The target is a DUF2262 domain-containing protein from Bacteroidales, and the sequence used here may be just one domain of it: MNHIKKLAIALLGRKREYAIKGLGVFHSKVCDWWPNERCGWWCTLQLPSYSAETVIWLDGDTSAPLPRQILDLQVLLENWKSVNERVGSRLPDESRLAHKEEIYASWQNRFYPEEIKLSEKYNNSWEITFTTYDLDYSFSFIWKNNTIQNLILDH

The binder is a minibinder of 77 residues, which starts out as: MTSREQLQEVIDVYYEAKASVKKHGKNSRKTRRLFRKLLRAMQRYDPDGDDPPDDDKPLLAEIIEFMADNYDFSDLR

Here is the predicted structure of the unmutated complex.
């Protein structure tokens, strides 16, 4: 399917919802002409300890997000403490190298996970982006095998 | 939220994404995040069985073409 068709469906297609207990409602749009077409599904979720919502993207078809990715997301969220621990161990050194320690020193109070999506380049891995509540700073990384790869600080 | 308000959000986010392409390039992380925001705004828009207003159709076509030309869809797979 070409990109113009995908975008026309995103704008004018039929809305779909898929509720997942413990996570929330995932949204997509589909066209009845193309059953079983690949669709992006997204939700907003309030994770504990944050005062802003996280957007989560999963892959799916016209009916639902992929069951494997739902399970992988649940594992990620159940292990979110590990994400915080690894960020805490890597971010100080990276922020010092970037001369941004003032912004990132209290990252747990200033940043929240803005977006979680599957990595485009790495199997079974997540791309996670944190951003500030009130500033224009962010950082992102690939989460795979309980490790952080490709940590990038952005302003 | 009305259908008109949802459509206006699509338009507003489009102009943000367009400005970001000029300032940061189409492949920057800021621009990619704005394209994902635009896609979500498009998916929120509920025409409720109606066509978009005729006056907005040229702009909506422009938005679709702009995104098709500038967004790397492998970003969302």
């Amino acid at each position: 399917m070409n990109h113009i068709k995908k975008l026309a469906i995103a704008l004018l297609g039929r809305k779909r919802e898929y509720a997942i207990k413990g996570l929330g409602v995932f949204h997509s749009k589909v066209c009845d002409w193309w059953p079983n077409e690949r669709c992006g599904w997204w939700c907003t979720l309030q994770l504990p300890s944050y005062s802003a919502e996280t957007v989560i993207w999963l892959d799916g078809d016209t009916s639902a997000p992929l069951p494997r990715q739902i399970l992988d997301l649940q594992v990620l969220l159940e292990n979110w403490k590990s994400v915080n621990e690894r960020v805490g161990s890597r971010l100080p050194d990276e922020s010092r190298l970037a001369h941004k320690e003032e912004i990132y020193a209290s990252w747990q109070n200033r940043f929240y996970p803005e977006e979680i999506k599957l990595s485009e380049k790495y199997n079974n891995s997540w791309e996670i982006t944190f951003t500030t509540y009130d500033l224009d700073y962010s950082f992102s990384f690939i989460w795979k095998n309980n490790t952080i790869q490709n940590l990038i600080l952005d302003h | 939220m009305t259908s008109r308000e949802q459509l206006q959000e699509v338009i507003d986010v489009y102009y943000e994404a367009k400005a970001s392409v000029k300032k940061h390039g189409k492949n920057s992380r800021k621009t990619r995040r704005l394209f994902r925001k635009l896609l979500r705004a498009m998916q929120r828009y509920d025409p409720d069985g109606d066509d978009p207003p005729d006056d907005d159709k040229p702009l909506l076509a422009e938005i679709i073409e702009f995104m098709a030309d500038n967004y790397d869809f492998s970003d969302l797979r």

Every structure and every outcome below is computed, and nothing has been measured in a lab.

## M42L, near the end of helix 2

Met42 of the binder sits against the target's Leu7, Ala10 and Leu11, and its backbone hydrogen-bonds to the target's Lys29. The mutation swaps one greasy side chain for another. Does M42L improve binding to the target?

No, it is predicted to make binding much worse. Leu42 keeps only faint contact with Ala10, Leu11 and Lys29, and loses Leu7. Leucine is branched and a little shorter than the flexible methionine, so it probably fills this greasy site less well. The parent stays as it was.

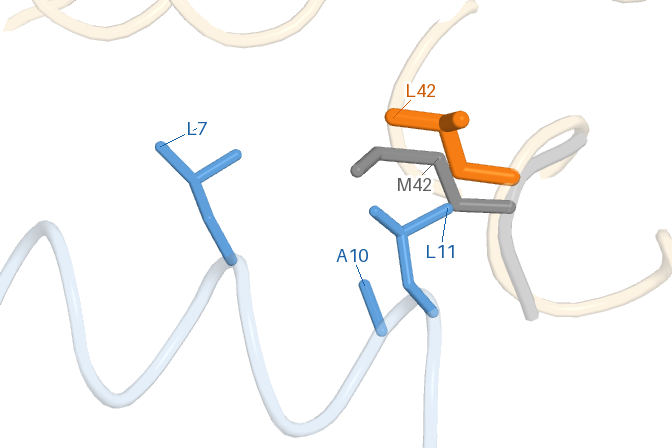
M42L, with the old side chain in gray, the new one in orange and the target's Leu7, Ala10 and Leu11 in blue. Here and below, any dashes link polar atoms that lie close in one sampled model; a bond that most other predictions lack is treated as absent in the text.

## F73Y, in the C-terminal loop

Phe73 lies in the loop after helix 3, where its ring touches the target's His3 and Leu7. Tyrosine keeps the ring and adds a hydroxyl. Would the binder bind better or worse after F73Y?

Neither; the model expects similar binding. Tyr73 has only a light touch on His3 and no longer reaches Leu7. Farther away, the binder's Lys30 loses its contacts with the target's His155. That so little changes suggests the ring's grip on Leu7 was not worth much. The mutation is not carried forward.

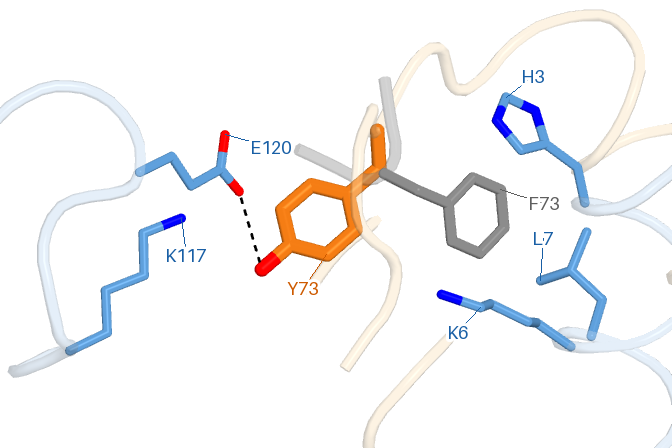
F73Y, shown with the target's His3, Lys6, Leu7, Lys117 and Glu120.

## D50Y, in the loop between helices 2 and 3

Asp50 has no lasting contact with the target. The mutation replaces a small, negatively charged side chain with a large aromatic one. Assuming the D50Y variant were built, would it beat the parent at binding the target?

Most likely, yes, according to the prediction. Yet Tyr50 doesn't settle against the target either. The changes are in its neighbors: the binder's Pro47 now meets the target's Leu12, Ile64 reaches Leu11 and Ala68 reaches Ile4, while Pro52 lets go of Leu12 and Lys30 of His155. The gain may come through these shifts, but the contacts don't show how Tyr50 would cause them. D50Y is carried forward, and this candidate becomes the parent.

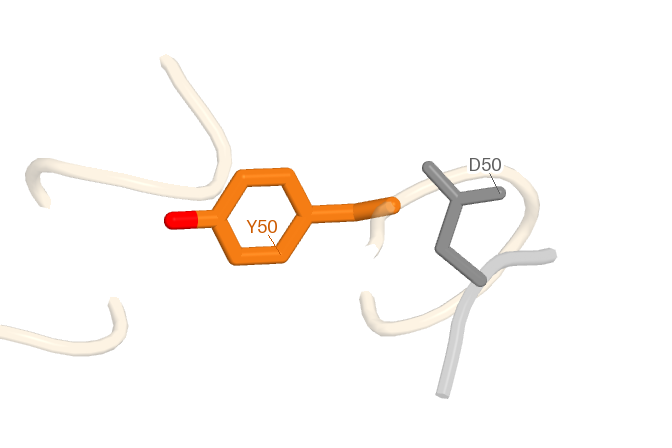
D50Y, with no target residue close enough to be drawn.

## R33A, in helix 2

Arg33 of the binder forms a salt bridge with the target's Glu114. Alanine is small and uncharged. When you have a moment, I would like to know how the R33A variant compares with the parent in its affinity for the target.

It is predicted to fall short of the parent. Ala33 touches nothing on the target. The binder's Arg29 picks up hydrogen bonds to Thr131, Ser138 and the backbone of Tyr137, but these don't seem to make up the difference. The likely reason is simple: Glu114 loses a partner of opposite charge. The parent keeps Arg33.

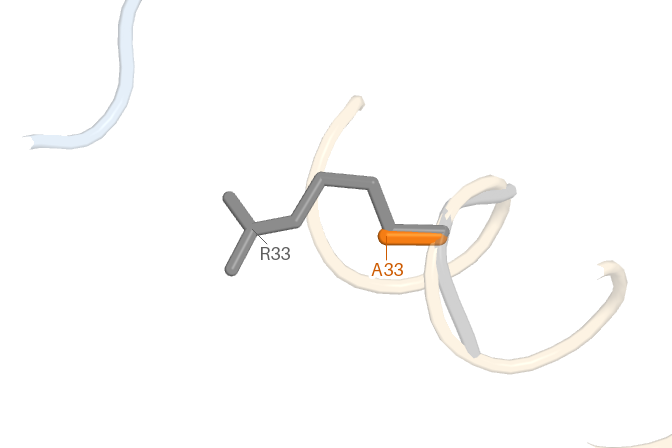
R33A, with the old binder laid onto the new pose and no target residue close enough to be drawn.

## M42N, back at the greasy site

The parent still has Met42, resting on the target's Leu7, Ala10 and Leu11, with its backbone hydrogen-bonded to Lys29. Asparagine is shorter and polar. Does M42N improve binding to the target?

No, the prediction is that it makes binding worse. Asn42 forms a side-chain hydrogen bond to the backbone of Leu11, but the greasy contacts and the bond to Lys29 are gone. Nearby, the binder's Gln43 loses Ala10 and Tyr45 loses Leu11. One polar bond probably can't repay the loss of so much nonpolar contact. Met42 stays in the parent.

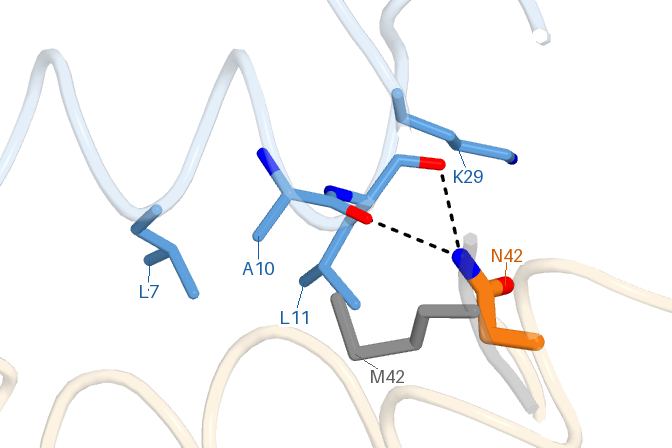
M42N, shown with the target's Leu7, Ala10, Leu11 and Lys29.

## R36H, in the middle of helix 2

Arg36 forms a salt bridge with the target's Glu115 and lies along both Glu115 and Lys117, although its positive charge sits close to that of Lys117. Histidine is shorter and mostly uncharged at neutral pH. Would the binder bind better or worse after R36H?

Worse, apparently, in the model's estimate. His36 still makes a hydrogen bond to Glu115, but the salt bridge and the broader contact have gone. Relief from the crowding with Lys117 doesn't seem to be enough, perhaps because a full positive charge suits Glu115 better. The mutation is dropped.

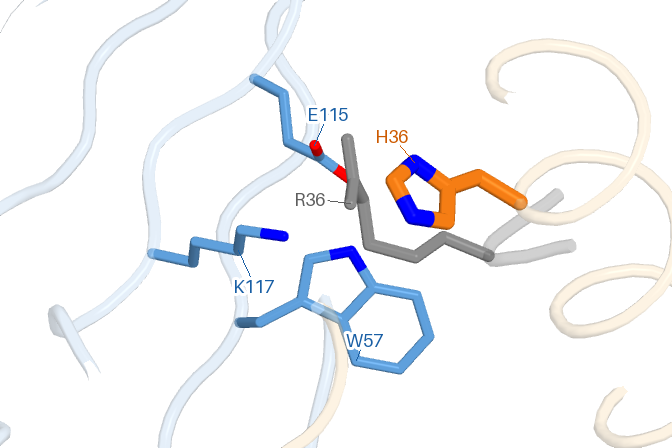
R36H, shown with the target's Trp57, Glu115 and Lys117.

## A68E, in helix 3

Ala68 is a small side chain resting on the target's Ile4. Glutamate is longer and carries a negative charge. Assuming the A68E variant were built, would it beat the parent at binding the target?

Probably not; it is predicted to fall short. Glu68 still touches Ile4, but the binder's Ile64, one helical turn earlier, loses its contacts with Ile4 and Ala8. A bulkier, charged group is probably a poor neighbor for this nonpolar patch. The parent keeps Ala68.

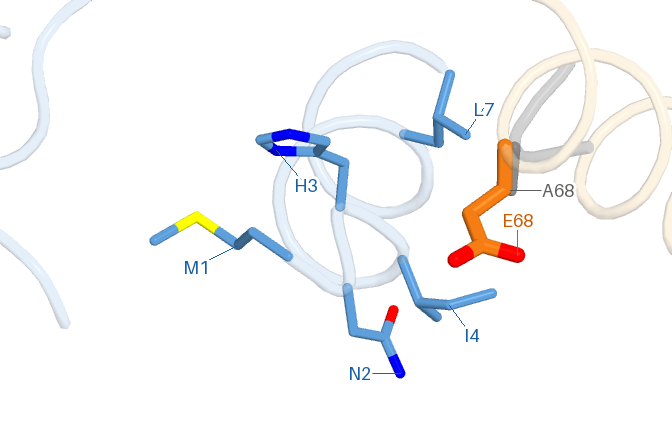
A68E, shown with the target's Met1, Asn2, His3, Ile4 and Leu7.

## R29F and R44E, at the two ends of helix 2

Two mutations arrive together. Arg29 hydrogen-bonds to the target's Ser140 and lies against Asp154. Arg44 rests on Trp42, and its backbone hydrogen-bonds to Lys15. When you have a moment, I would like to know how the R29F and R44E variant compares with the parent in its affinity for the target.

It is predicted to outperform the parent. Phe29 settles among Asp136, Tyr137, Ser138, Asp154 and His155. Glu44 keeps the backbone bond to Lys15 and adds a salt bridge to it. Broader aromatic contact at one end and a better charge match at the other could both help, but the pair was tested only together, so neither can claim the credit. Both are carried forward in the new parent.

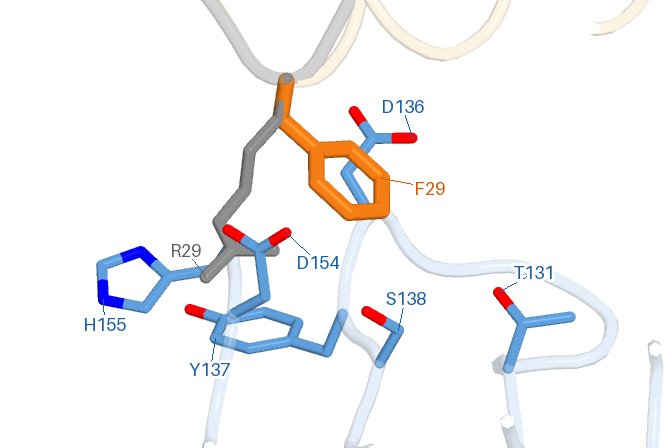
R29F, with the old binder laid onto the new pose, shown with the target's Thr131, Asp136, Tyr137, Ser138, Asp154 and His155.

## D75F, near the C-terminus

Asp75 forms a salt bridge with the target's Lys117 but also sits near Glu115, which has the same negative charge. Phenylalanine removes the charge and adds a ring. Does D75F improve binding to the target?

No, it's predicted to be roughly neutral. Phe75 lies against Lys117 in place of the salt bridge. The binder's Arg36 loses its salt bridge with Glu114, while Arg77 gains contact with Asp59. Losing the attraction to Lys117 may be balanced by losing the repulsion from Glu115. The parent keeps Asp75.

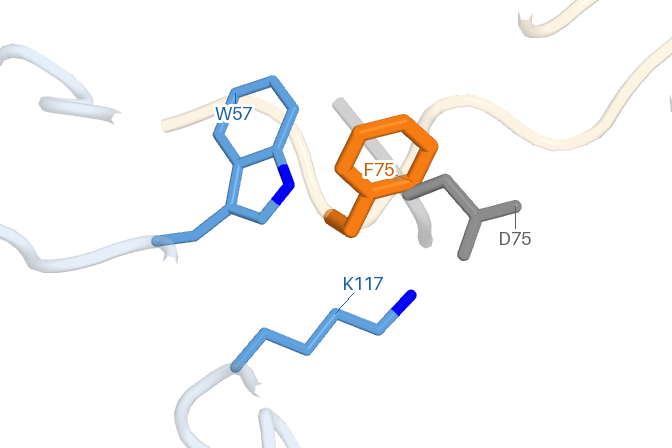
D75F, shown with the target's Trp57 and Lys117.

## Q43L, in helix 2

Gln43 touches the target's Ala10, Trp42 and Trp57. Leucine is similar in size but nonpolar. Would the binder bind better or worse after Q43L?

Worse, the model suggests. That is not obvious at the site itself, since Leu43 keeps all three contacts and adds Lys29. The visible change is at Phe29, which leaves Asp136, Tyr137 and His155 for Phe139, Ser140 and Ile152. That move may be part of the cost, though the contacts don't explain why this mutation would trigger it. Gln43 stays.

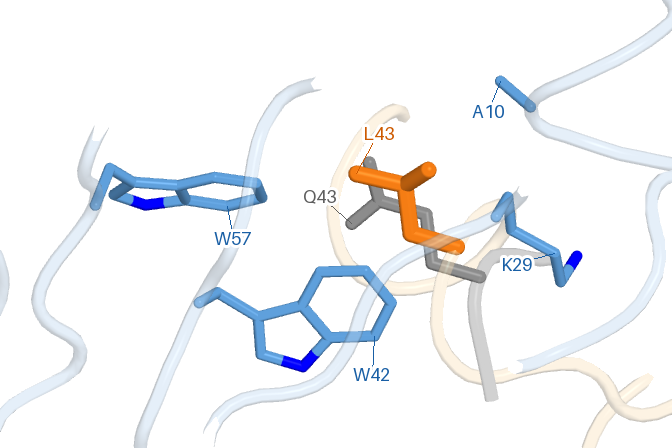
Q43L, shown with the target's Ala10, Lys29, Trp42 and Trp57.

## Q43K, at the same position

Here again the parent's Gln43 rests on the target's Ala10, Trp42 and Trp57. This time the replacement is longer and positively charged. Assuming the Q43K variant were built, would it beat the parent at binding the target?

Probably not; it is predicted to fall far short. Lys43 keeps the old contacts, reaches Lys29 and gains a backbone-to-backbone hydrogen bond with Ala10. Elsewhere, Phe29 loses Asp136 and Tyr137, and the binder's Arg32 loses its salt bridge with Asp154. Placing a positive charge beside the target's Lys29 is a plausible penalty. The parent is unchanged.

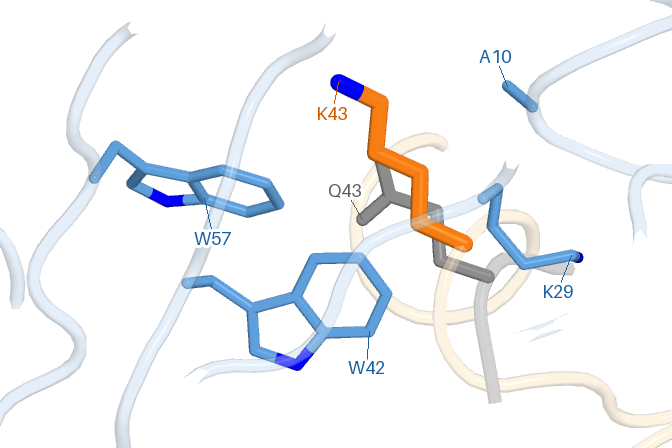
Q43K, shown with the target's Ala10, Lys29, Trp42 and Trp57.

## P52S, in the loop between helices 2 and 3

Pro52 makes no lasting contact with the target in the parent. Serine is small, polar and more flexible in its backbone. When you have a moment, I would like to know how the P52S variant compares with the parent in its affinity for the target.

It is predicted to fall far short of the parent. Ser52 doesn't touch the target either, but Phe29 loses Asp136, Tyr137 and His155. The contacts don't explain so large a drop. One possibility is that the stiff proline helps hold the loop in shape. Pro52 stays.

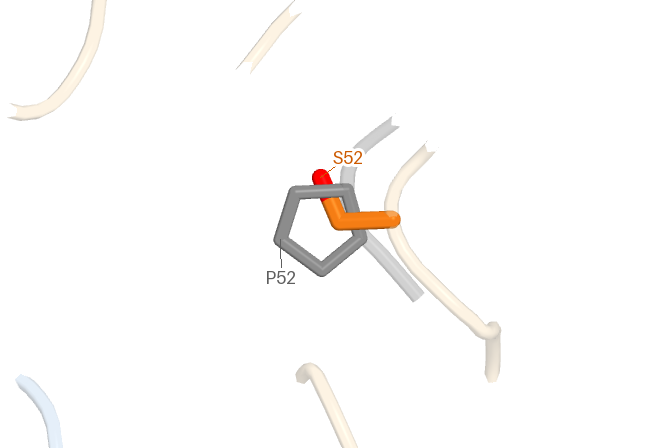
P52S, with the old binder laid onto the new pose and no target residue close enough to be drawn.

## Y45F and I64F, on either side of the loop

This candidate carries two mutations. Tyr45 touches the target's Leu11, and its backbone hydrogen-bonds to Lys29. Ile64, in helix 3, sits among Ile4, Leu7, Ala8 and Leu11. Do Y45F and I64F together improve binding to the target?

No, they are predicted to make binding much worse. Phe45 keeps both of its predecessor's contacts. Phe64 keeps Ile4, Leu7 and Ala8 but loses Leu11, and the whole binder shifts on the target, with Phe29 leaving Asp136, Tyr137 and Ser138. The bulkier ring at 64 may fit poorly, but the pair was not separated. Neither mutation is kept.

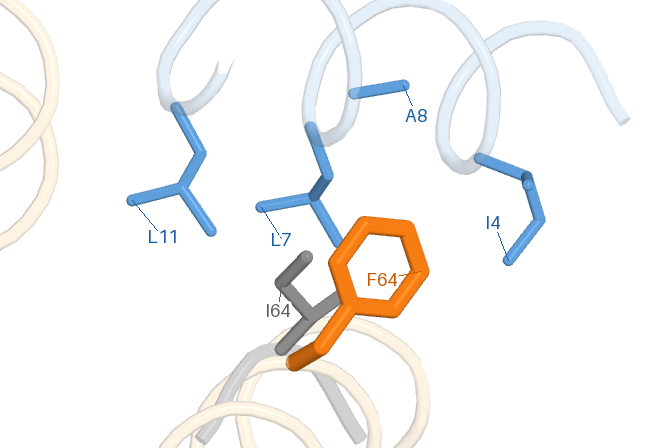
I64F, shown with the target's Ile4, Leu7, Ala8 and Leu11.

## F73Q, in the C-terminal loop

In the current parent, Phe73 touches only the target's His3. Glutamine trades the ring for a flexible, polar side chain. Would the binder bind better or worse after F73Q?

Better, the model predicts. Gln73 still touches His3, and two neighbors join in: the backbone of Tyr71 hydrogen-bonds to His3, and Leu76 now rests on it. A polar side chain without a bulky ring may simply suit the surroundings of His3 better. F73Q is carried forward in the new parent.

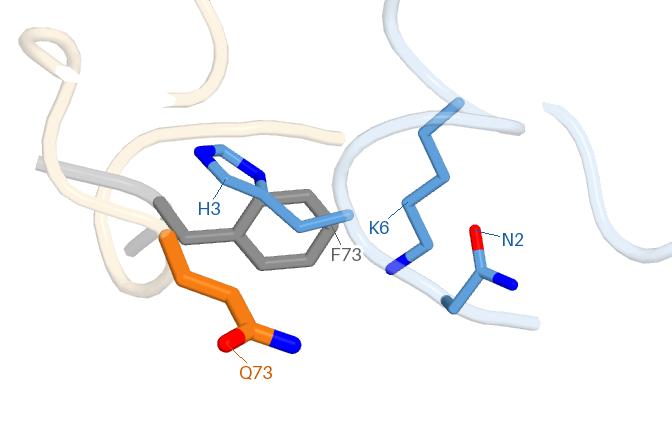
F73Q, shown with the target's Asn2, His3 and Lys6.

## D48A and Q73S, in two loops

Two mutations again. Asp48 lies against the target's Arg14, and the parent's Gln73 touches His3. Both replacements are smaller. Assuming the D48A and Q73S variant were built, would it beat the parent at binding the target?

Probably not; the prediction has them about even. Ala48 no longer touches the target, while Ser73 still meets His3. Leu76 loses His3, but the backbone of Ala68 gains a hydrogen bond to it. These small losses and gains may cancel out. The parent stays as it was.

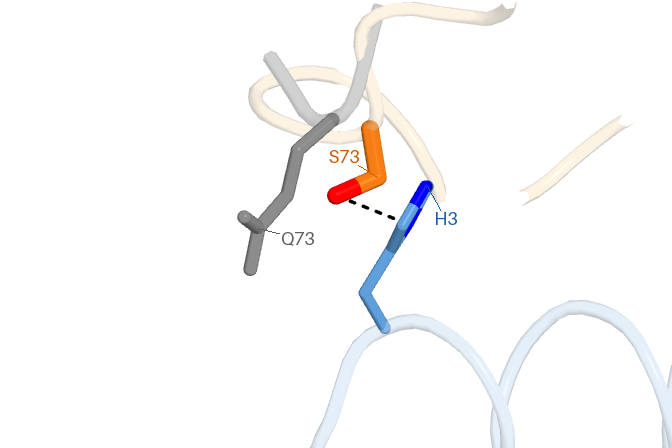
Q73S, shown with the target's His3.

## D48Y, in the loop after helix 2

The parent's Asp48 still rests against the target's Arg14. Tyrosine is much larger and has no charge. When you have a moment, I would like to know how the D48Y variant compares with the parent in its affinity for the target.

It is predicted to match the parent closely. Tyr48 also lies against Arg14, while the binder's Pro47 loses Gly13. One contact with Arg14 has replaced another, which may be why little changes. The mutation is not carried forward.

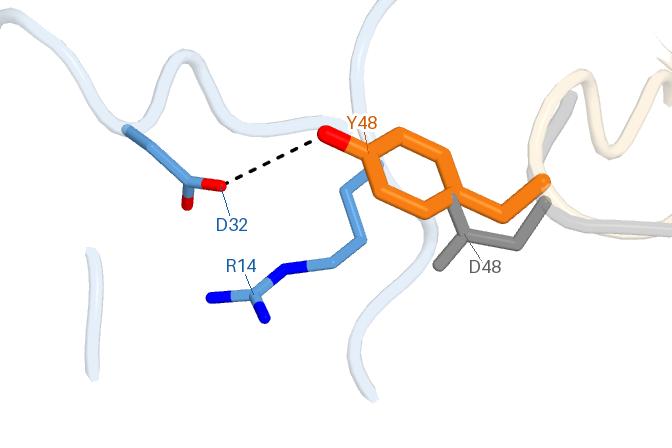
D48Y, shown with the target's Arg14 and Asp32.

## The best design

The overall best is the candidate that came out of F73Q. It carries D50Y, R29F, R44E and F73Q, and is predicted to bind far better than the starting design: MTSREQLQEVIDVYYEAKASVKKHGKNSFKTRRLFRKLLRAMQEYDPDGYDPPDDDKPLLAEIIEFMADNYDQSDLR

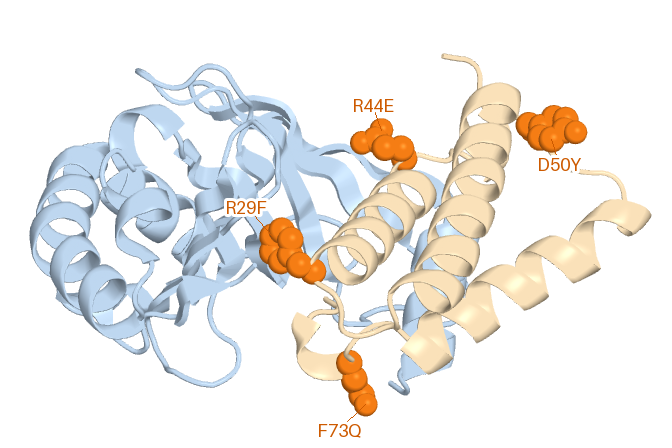
The whole final complex, with the target in pale blue, the binder in pale orange and the side chains that differ from the start as orange spheres.

## What this target wants from a binder

The predictions favor a nonpolar face against the target's first helix, around Ile4, Leu7, Ala8 and Leu11. Met42 is central: both leucine and asparagine did worse there. Ile64 belongs to the same face, along with small Ala68, where glutamate was a step down. Avoid charge at 68, and be wary of extra bulk at 64, though phenylalanine was tried there only alongside Y45F.

Next to it, the target's Glu114 and Glu115 call for positive charge. Arg33 and Arg36 supply it, and neither alanine at 33 nor histidine at 36 was an adequate substitute.

At the ends of helix 2, an aromatic residue at 29 and a negative one at 44, facing Lys15, look favorable as a pair, with their separate shares unknown. Between them, Gln43 is best left alone: leucine and lysine both did worse, lysine by far.

The loops are mixed. Near His3, position 73 favors glutamine over phenylalanine, and serine looks about as good, though it was tested together with D48A. Positions 48 and 75 tolerate change. Tyr50 and Pro52 matter in the predictions without touching the target, a reminder that a contact list doesn't capture everything a residue does.